# A minibinder against the very short patch repair endonuclease of Bifidobacterium

Target sequence: MPSKVAPSKYKPGTRSYTMSRIRGKETSIERLVRSYLFARGLRFRKNDKRYPGHPDVVLPKWRAMVFVNGCFWHMHEGCAKFSIPKSNVEFWTTKLTRNRQRDQEQGSKLRAMGWRVFTVWECQLDATHRDKTLDELYQAIIDPDCQDESIKAPIQTKE

Starting binder: QEEERRERLEQEFVELYEEYKKYKGERMAFMYAYLYLQLDLEEQEEFIEEFKKELEEAKKARQ

A model of the two together, with the target as the first chain:
């Protein structure tokens, strides 16, 4: 299903076209998670802008929210998919750390509002790990006693 | 004035993004774009200067 209401109003090759695709880009891992949960019978709102952080999945029946995090953007340390750019390590570390702090603040706000907040990482959704990760996520959502913590999976240390 | 500055920065960033994509691929380029969008205007100016350095490193590694 297209993420656009209508064909792009910008011509390919222009600044506006590129920026609109970047701002509206839905990653394949977000679609993977949503498709799985829907197939398991869960119903949810997606990309709900009324909440801090615009959670990727909002499940009101379960008081649960799911963030699907790219490993670089959200500074998933220890992960093979994350490395700091070498041209200016201090500059890049500062910006990525600040982005991670923003994520933490948004999660804290959601928890203060009474939501359980689950995080699934890009590296947990590769072909080897995705079935287990998605099942664990599903089980966590439908268990009201489950803690709102990151779904655990082996961390890949190889590049 | 702020709107004009924002448009100039976006134009410059897009040019860098498209060129960087040629050397390191769309996934890598998008990673920088996502981070860029989290920054305020002053930080975006600084980001663009540092991203130019990353592009030059990517070009040297290809050559």
């Amino acid at each position: 299903m297209p993420s656009k209401v209508a064909p792009s109003k910008y011509k390919p090759g222009t600044r506006s076209y590129t920026m609109s695709r970047i701002r509206g880009k839905e990653t394949s891992i977000e679609r993977l998670v949503r498709s799985y949960l829907f197939a398991r019978g869960l119903r949810f709102r997606k990309n709900d802008k009324r909440y801090p952080g615009h959670p990727d999945v909002v499940l009101p029946k379960w008081r649960a929210m799911v963030f699907v995090n790219g490993c670089f953007w959200h500074m998933h340390e220890g992960c093979a998919k994350f490395s700091i750019p070498k041209s200016n390590v201090e500059f890049w570390t500062t910006k990525l750390t600040r982005n991670r702090q923003r994520d933490q603040e948004q999660g804290s706000k959601l928890r203060a509002m009474g939501w359980r907040v689950f995080t699934v990482w890009e590296c947990q959704l590769d072909a080897t790990h995705r079935d287990k990760t998605l099942d664990e996520l599903y089980q966590a959502i439908i268990d009201p006693d489950c803690q709102d913590e990151s779904i655990k999976a082996p961390i890949q240390t190889k590049e | 004035q702020e709107e004009e500055r924002r448009e100039r920065l976006e134009q410059e960033f897009v040019e860098l993004y498209e060129e960087y994509k040629k050397y390191k691929g769309e996934r890598m380029a998008f990673m920088y774009a996502y981070l860029y969008l989290q920054l305020d205007l002053e930080e975006q100016e600084e980001f663009i200067e540092e991203f130019k350095k990353e592009l030059e490193e990517a070009k040297k590694a290809r050559q």

The structures and binding effects described here were all computed, and none was measured.

## The binder's three helices

For the first design, F30R with E46K, the predicted affinity held steady. In helix 2 of the binder, F30 had lain against target I22, K25 and W73; the arginine gave up that packing and hydrogen-bonded to the backbone of target R21. In helix 3, K46 rested on target F91 just as the glutamate had. The new hydrogen bond may have offset the lost packing, although the paired changes left that uncertain. The starting sequence remained the parent, the best design so far and the basis for the next.

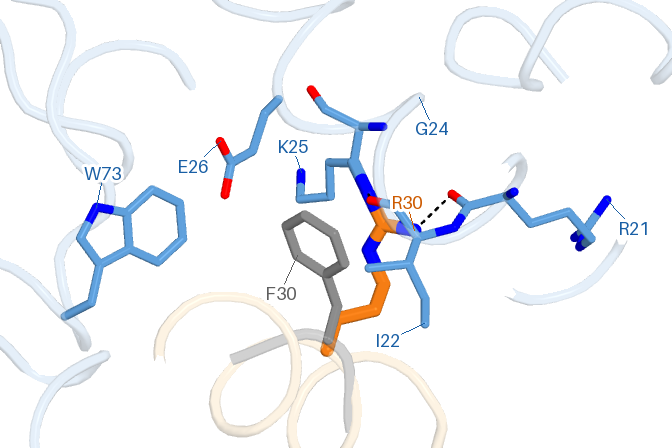
F30R near target R21, I22, K25 and W73, with the old side chain in gray, the new one in orange and target residues in blue. Only one of the repeated predictions is pictured each time, with dashes for its possible hydrogen bonds; a bond that most other predictions lack is treated as absent in the text.

Q38N with E43D was predicted to be neutral for binding, and neither was kept. Binder Q38, in helix 2, had only grazed target R102, and the shorter asparagine found no lasting partner. In helix 3, D43 preserved the glutamate's salt bridges to target K95 and R98 and also packed against K95. This basic patch apparently accepted either length of acid.

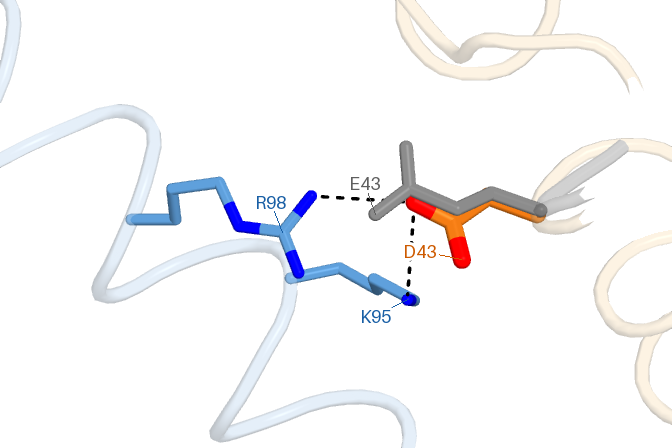
E43D beside target K95 and R98.

Q11M, in helix 1 of the binder, produced modelled binding equivalent to the parent's. Methionine leaned on target R15 as glutamine had, so the greasier side chain found nothing new to cover. A salt bridge appeared elsewhere, between binder E26 and target R21, without an evident benefit. The parent was unchanged.

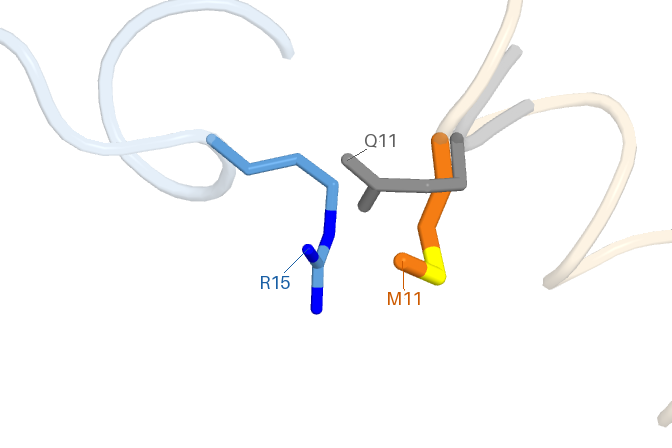
Q11M beside target R15.

For Y34F with E46A, the computed affinity again stayed level, and both were set aside. Without its hydroxyl, the ring at binder position 34 in helix 2 still met target W73 and also touched target E26. Even alanine at 46 reached target F91, suggesting that this position needed neither length nor charge. Nearby, binder R27 and L35 picked up target K81 and F72, respectively, while binder F47 lost F91.

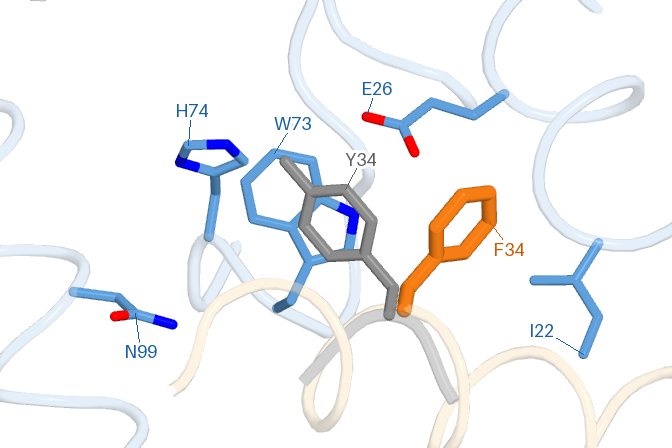
Y34F among target I22, E26, W73, H74 and N99.

## The target's aromatic patch and its rim

M31S was predicted to be strongly favorable for binding. Serine, in the binder's helix 2, sat against the same target loop residues as methionine, F72 and W73. The new contacts came elsewhere: binder M28 settled on F72, and binder E54 gained a hydrogen bond to the backbone of target K86. The likely reading was that methionine had been too bulky for this spot, and a small side chain let the surrounding surfaces fit together. This design became the parent.

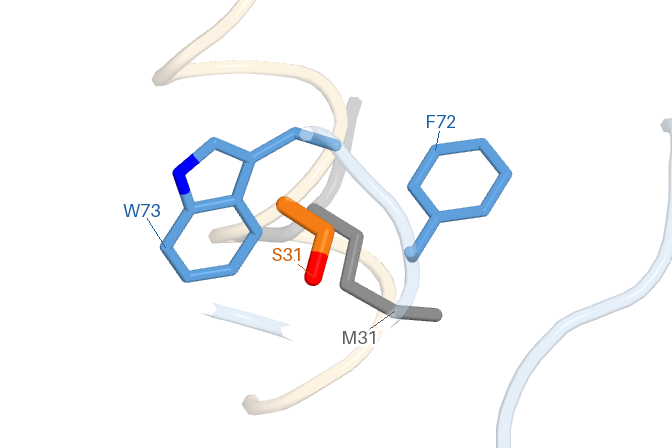
M31S against target F72 and W73.

Q38L with E50Y gave much looser predicted binding than the new parent, and the complex could no longer be modelled with confidence. Binder Q38 had only brushed target N99 and R102, whereas E50, in helix 3, had hydrogen-bonded to target N88 and packed against N88, F91 and W92. Forcing a ring into that well-occupied site seemed the likelier cause, but the leucine could not be excluded. Both were discarded.

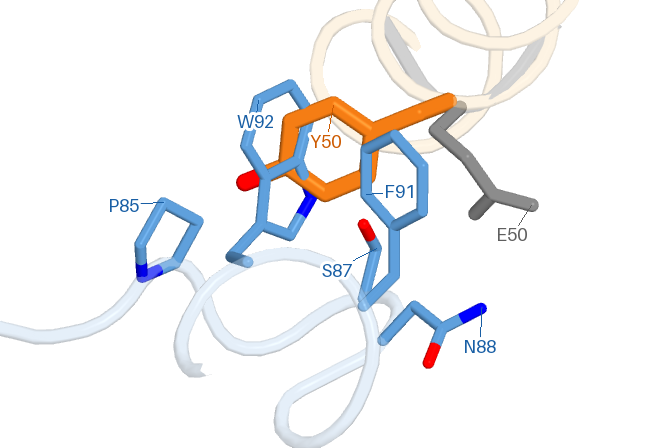
E50Y, laid onto the earlier design's pose, near target N88, F91 and W92.

For L37M with E57Y, the expected affinity was essentially unchanged. In the binder's helix 2, methionine covered target M19 and R23 as leucine had, a like-for-like hydrophobic exchange. Toward the end of helix 3, tyrosine added target K86 to the glutamate's contact with S87, apparently to little effect. Neither was carried forward.

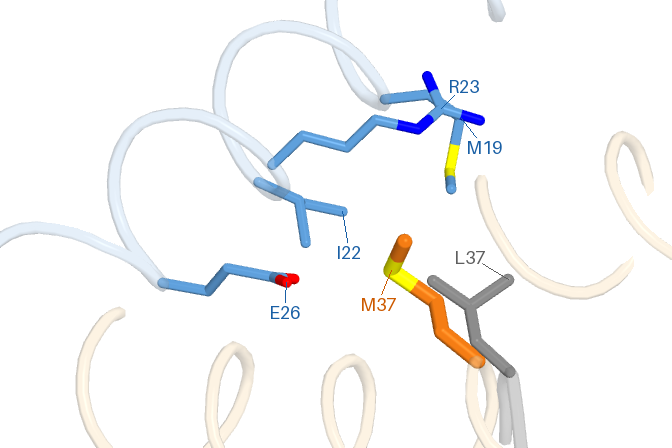
L37M among target M19, I22, R23 and E26.

Y32F with Y34R, both in the binder's helix 2, was highly favorable for predicted binding. The partners stayed the same: F32 packed against target F72, P85 and W92, and R34 against W73, so the contacts alone did not explain the gain. Dropping a hydroxyl may have suited the nonpolar site around position 32, and arginine can lie along a tryptophan ring in a cation–π interaction. Neither change was tried alone, so the credit belonged to the pair. Both joined S31 in the new parent.

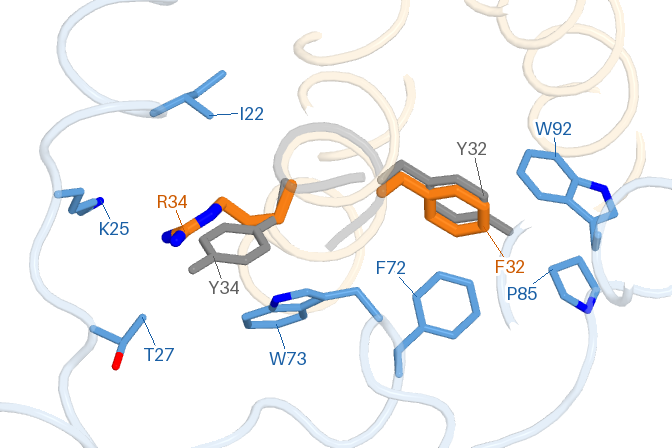
Y32F and Y34R with target I22, K25, T27, F72, W73, P85 and W92.

L35Y, also in helix 2, produced far weaker modelled binding than this parent. The binder's leucine had nestled against target W92 and L96, whereas tyrosine met W73 and N99 instead. Binder F32 and F47 gained contact with W73, but binder S31, F32 and R34 lost target F72, P85 and W73, respectively. The ring was probably too large for the leucine's place and disturbed the packing all around it. Leucine stayed.

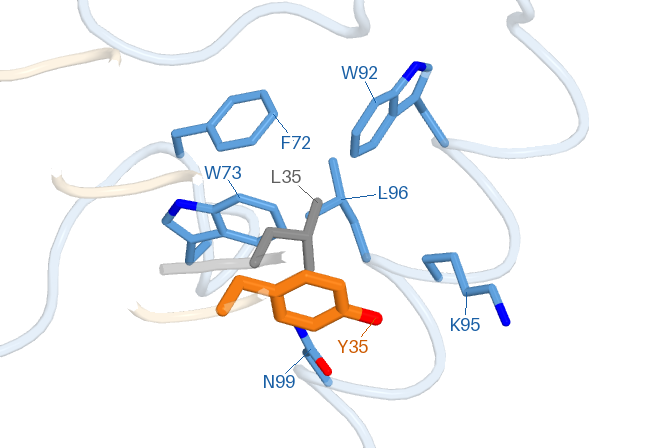
L35Y among target W73, W92, L96 and N99.

## The edges of the interface

For the E57F variant, the predicted affinity hardly moved. The binder's glutamate had only skimmed target S87, and phenylalanine lay against K86 and S87, much as tyrosine had earlier. Meanwhile binder E54 lost its packing on target W92. An aromatic ring beside this polar loop seemed to offer no net advantage, and it was not kept.

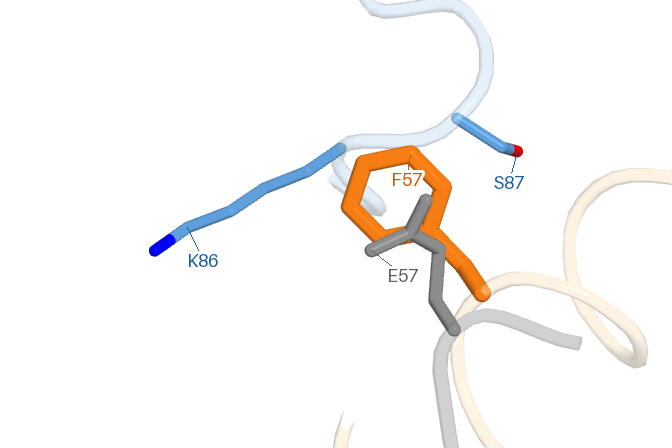
E57F beside target K86 and S87.

Y36F was computed to be unfavorable for binding and was rejected. Neither ring at this position in the binder's helix 2 made lasting contact with the target. The differences elsewhere were gains, binder L39 on target K95 and binder K53 on target S87, so the contacts did not account for the decline. The hydroxyl may have helped organize the binder itself.

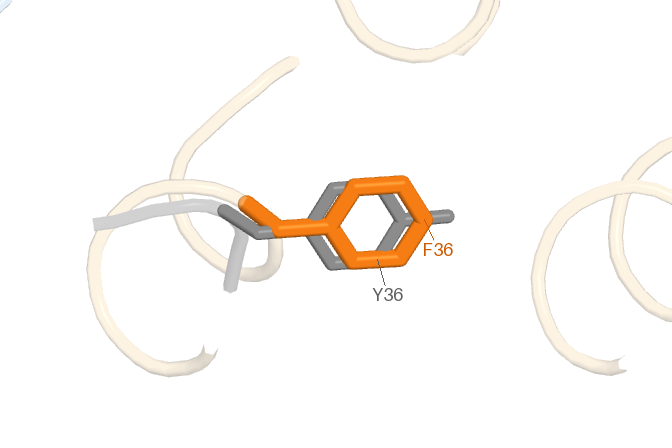
Y36F, with no target residue close enough to be drawn.

Q11E left predicted binding on a par with the parent's. An acid beside target R15 might have formed a salt bridge, but the binder's glutamate simply packed there, as glutamine and methionine had. The position appeared indifferent to these differences in chemistry, and glutamine remained.

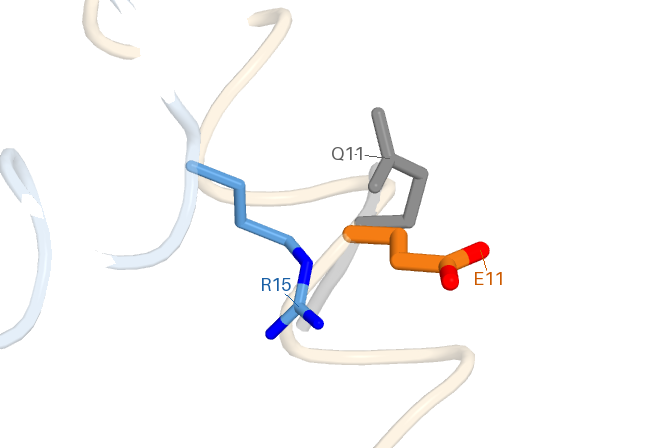
Q11E beside target R15.

## The binder's helices 2 and 3 against the target's loops

For the F32L variant, the modelled affinity declined. Leucine in the binder still reached target F72 and W92 but lost P85. Tyrosine and phenylalanine had each spanned this site, which suggested that it took the breadth of a ring to cover the proline as well. Phenylalanine was retained.

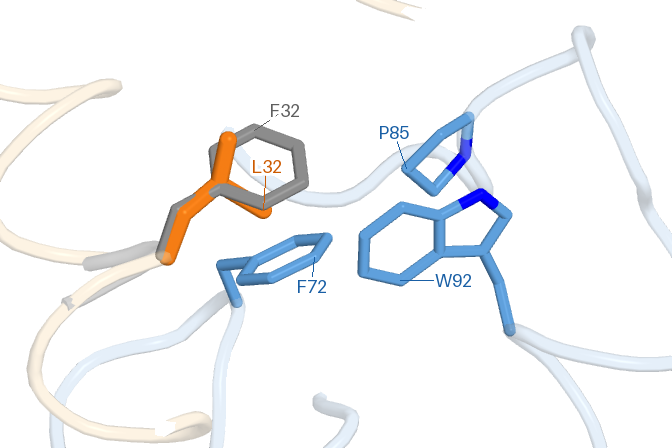
F32L among target F72, P85 and W92.

E43Q with E50W was predicted to be severely unfavorable, and no reliable binding arrangement emerged. The first change removed the binder's charge that had paired with target K95 and R98. The second put a large ring where glutamate had hydrogen-bonded to target N88, beside F91 and W92. The result echoed the earlier design with a ring at position 50, though lost charge and added bulk could not be separated here. Neither was kept.

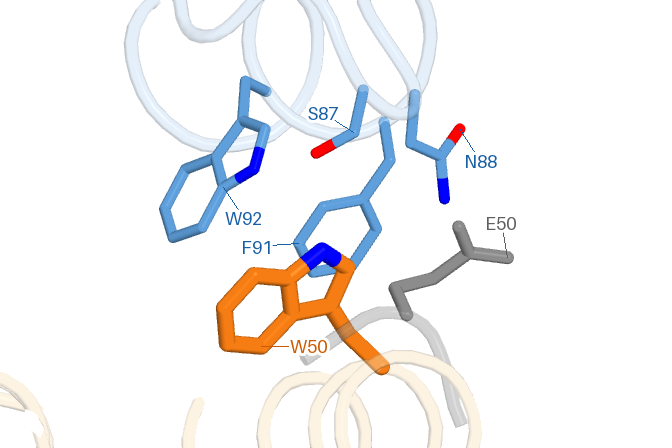
E50W near target S87, N88, F91 and W92.

F30P produced much looser computed binding than the parent, again without a trustworthy model of the complex, and was dropped. Binder F30 had packed against target I22, T27 and W73. Since arginine had been tolerated here in an earlier background, losing the ring was probably not the whole story. Proline lacks the amide hydrogen needed for helical hydrogen bonding and may have distorted helix 2.

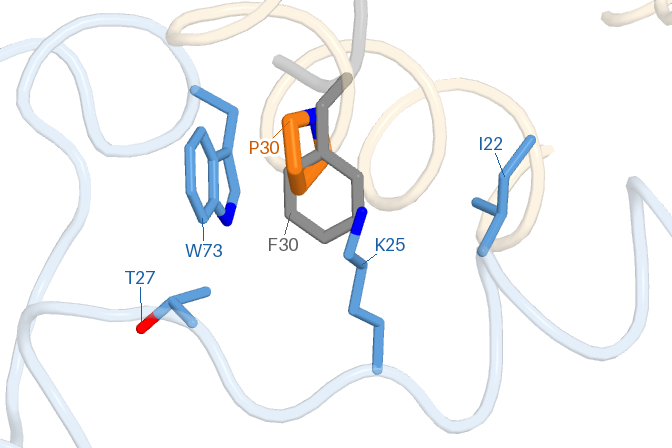
F30P, laid onto the earlier design's pose, near target I22, K25, T27 and W73.

For the E54Q variant, the predicted affinity fell sharply. The glutamate in the binder's helix 3 had hydrogen-bonded to the backbone of target K86 and S87 and to the S87 side chain, while packing on P85, S87 and W92. Glutamine kept only the P85 packing and the bond to the serine side chain, and new packing of binder E43 on target K95 did not compensate. A carboxylate accepts hydrogen bonds at both oxygens, so it was probably better suited to the loop's backbone NH groups than an amide of nearly the same shape. Glutamate stayed.

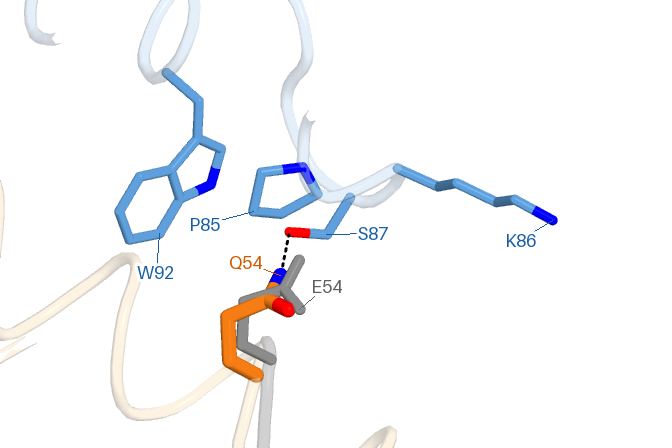
E54Q beside target P85, K86, S87 and W92.

## Charged contacts along the binder's helices 1 and 2

R27K, in helix 2, was unfavorable for predicted binding and was not adopted. The binder's arginine had formed a salt bridge with target E122 despite lying near the like charge of target K81. Lysine lost the bridge but stayed near K81, presumably because it lacked arginine's reach and broad guanidinium group. New contacts of binder L35 with target N99, and of binder Q38 with target R102, did not make up the difference.

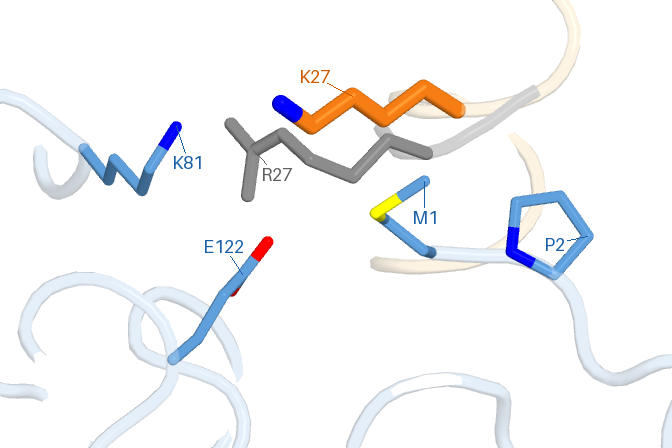
R27K with target K81 and E122.

E10D, in helix 1, gave modelled binding comparable to the parent's. The binder's shorter acid kept its packing on target M19 and its salt bridge to R23, but lost both packing and charge pairing with R15. That contact therefore seemed dispensable while the others remained. The parent was retained.

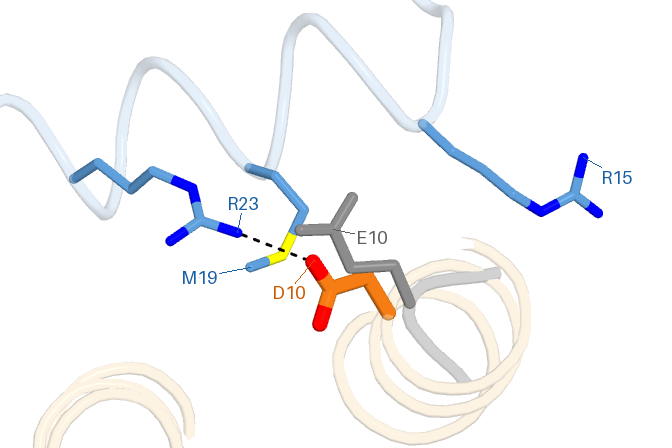
E10D among target R15, M19 and R23.

## The complex as a whole

The best design overall carried M31S, Y32F and Y34R. It was predicted to bind far better than the starting binder, with a confidently modelled interface.

Final binder: QEEERRERLEQEFVELYEEYKKYKGERMAFSFARLYLQLDLEEQEEFIEEFKKELEEAKKARQ

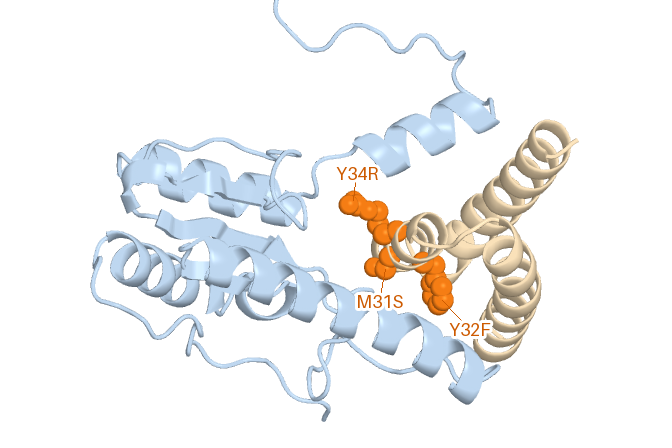
The whole final complex, with the target in pale blue, the binder in pale orange and the side chains that differ from the start as orange spheres.

## What this target wants from a binder

The predictions favored a close fit of the binder's helix 2 against target F72, W73, P85 and W92. That meant a small residue at binder position 31, a ring at 32 and leucine rather than tyrosine at 35. The best combination paired phenylalanine at 32 with arginine at 34, and tyrosine was preferred at 36 although it made no steady target contact.

Around this core, the models favored glutamate at binder position 54 for the backbone of target K86 and S87, and arginine at 27 for target E122. An acid at 43 facing target K95 and R98, and glutamate at 50 facing target N88, also looked worth keeping, though both were changed only in pairs. Binder positions 10, 11, 37, 46 and 57 tolerated the changes tried without a predicted gain.

The predictions argued most strongly against proline at 30, a bulky ring at 35 and an amide in place of the acid at 54, and, with less certainty about the cause, against large aromatics at 50.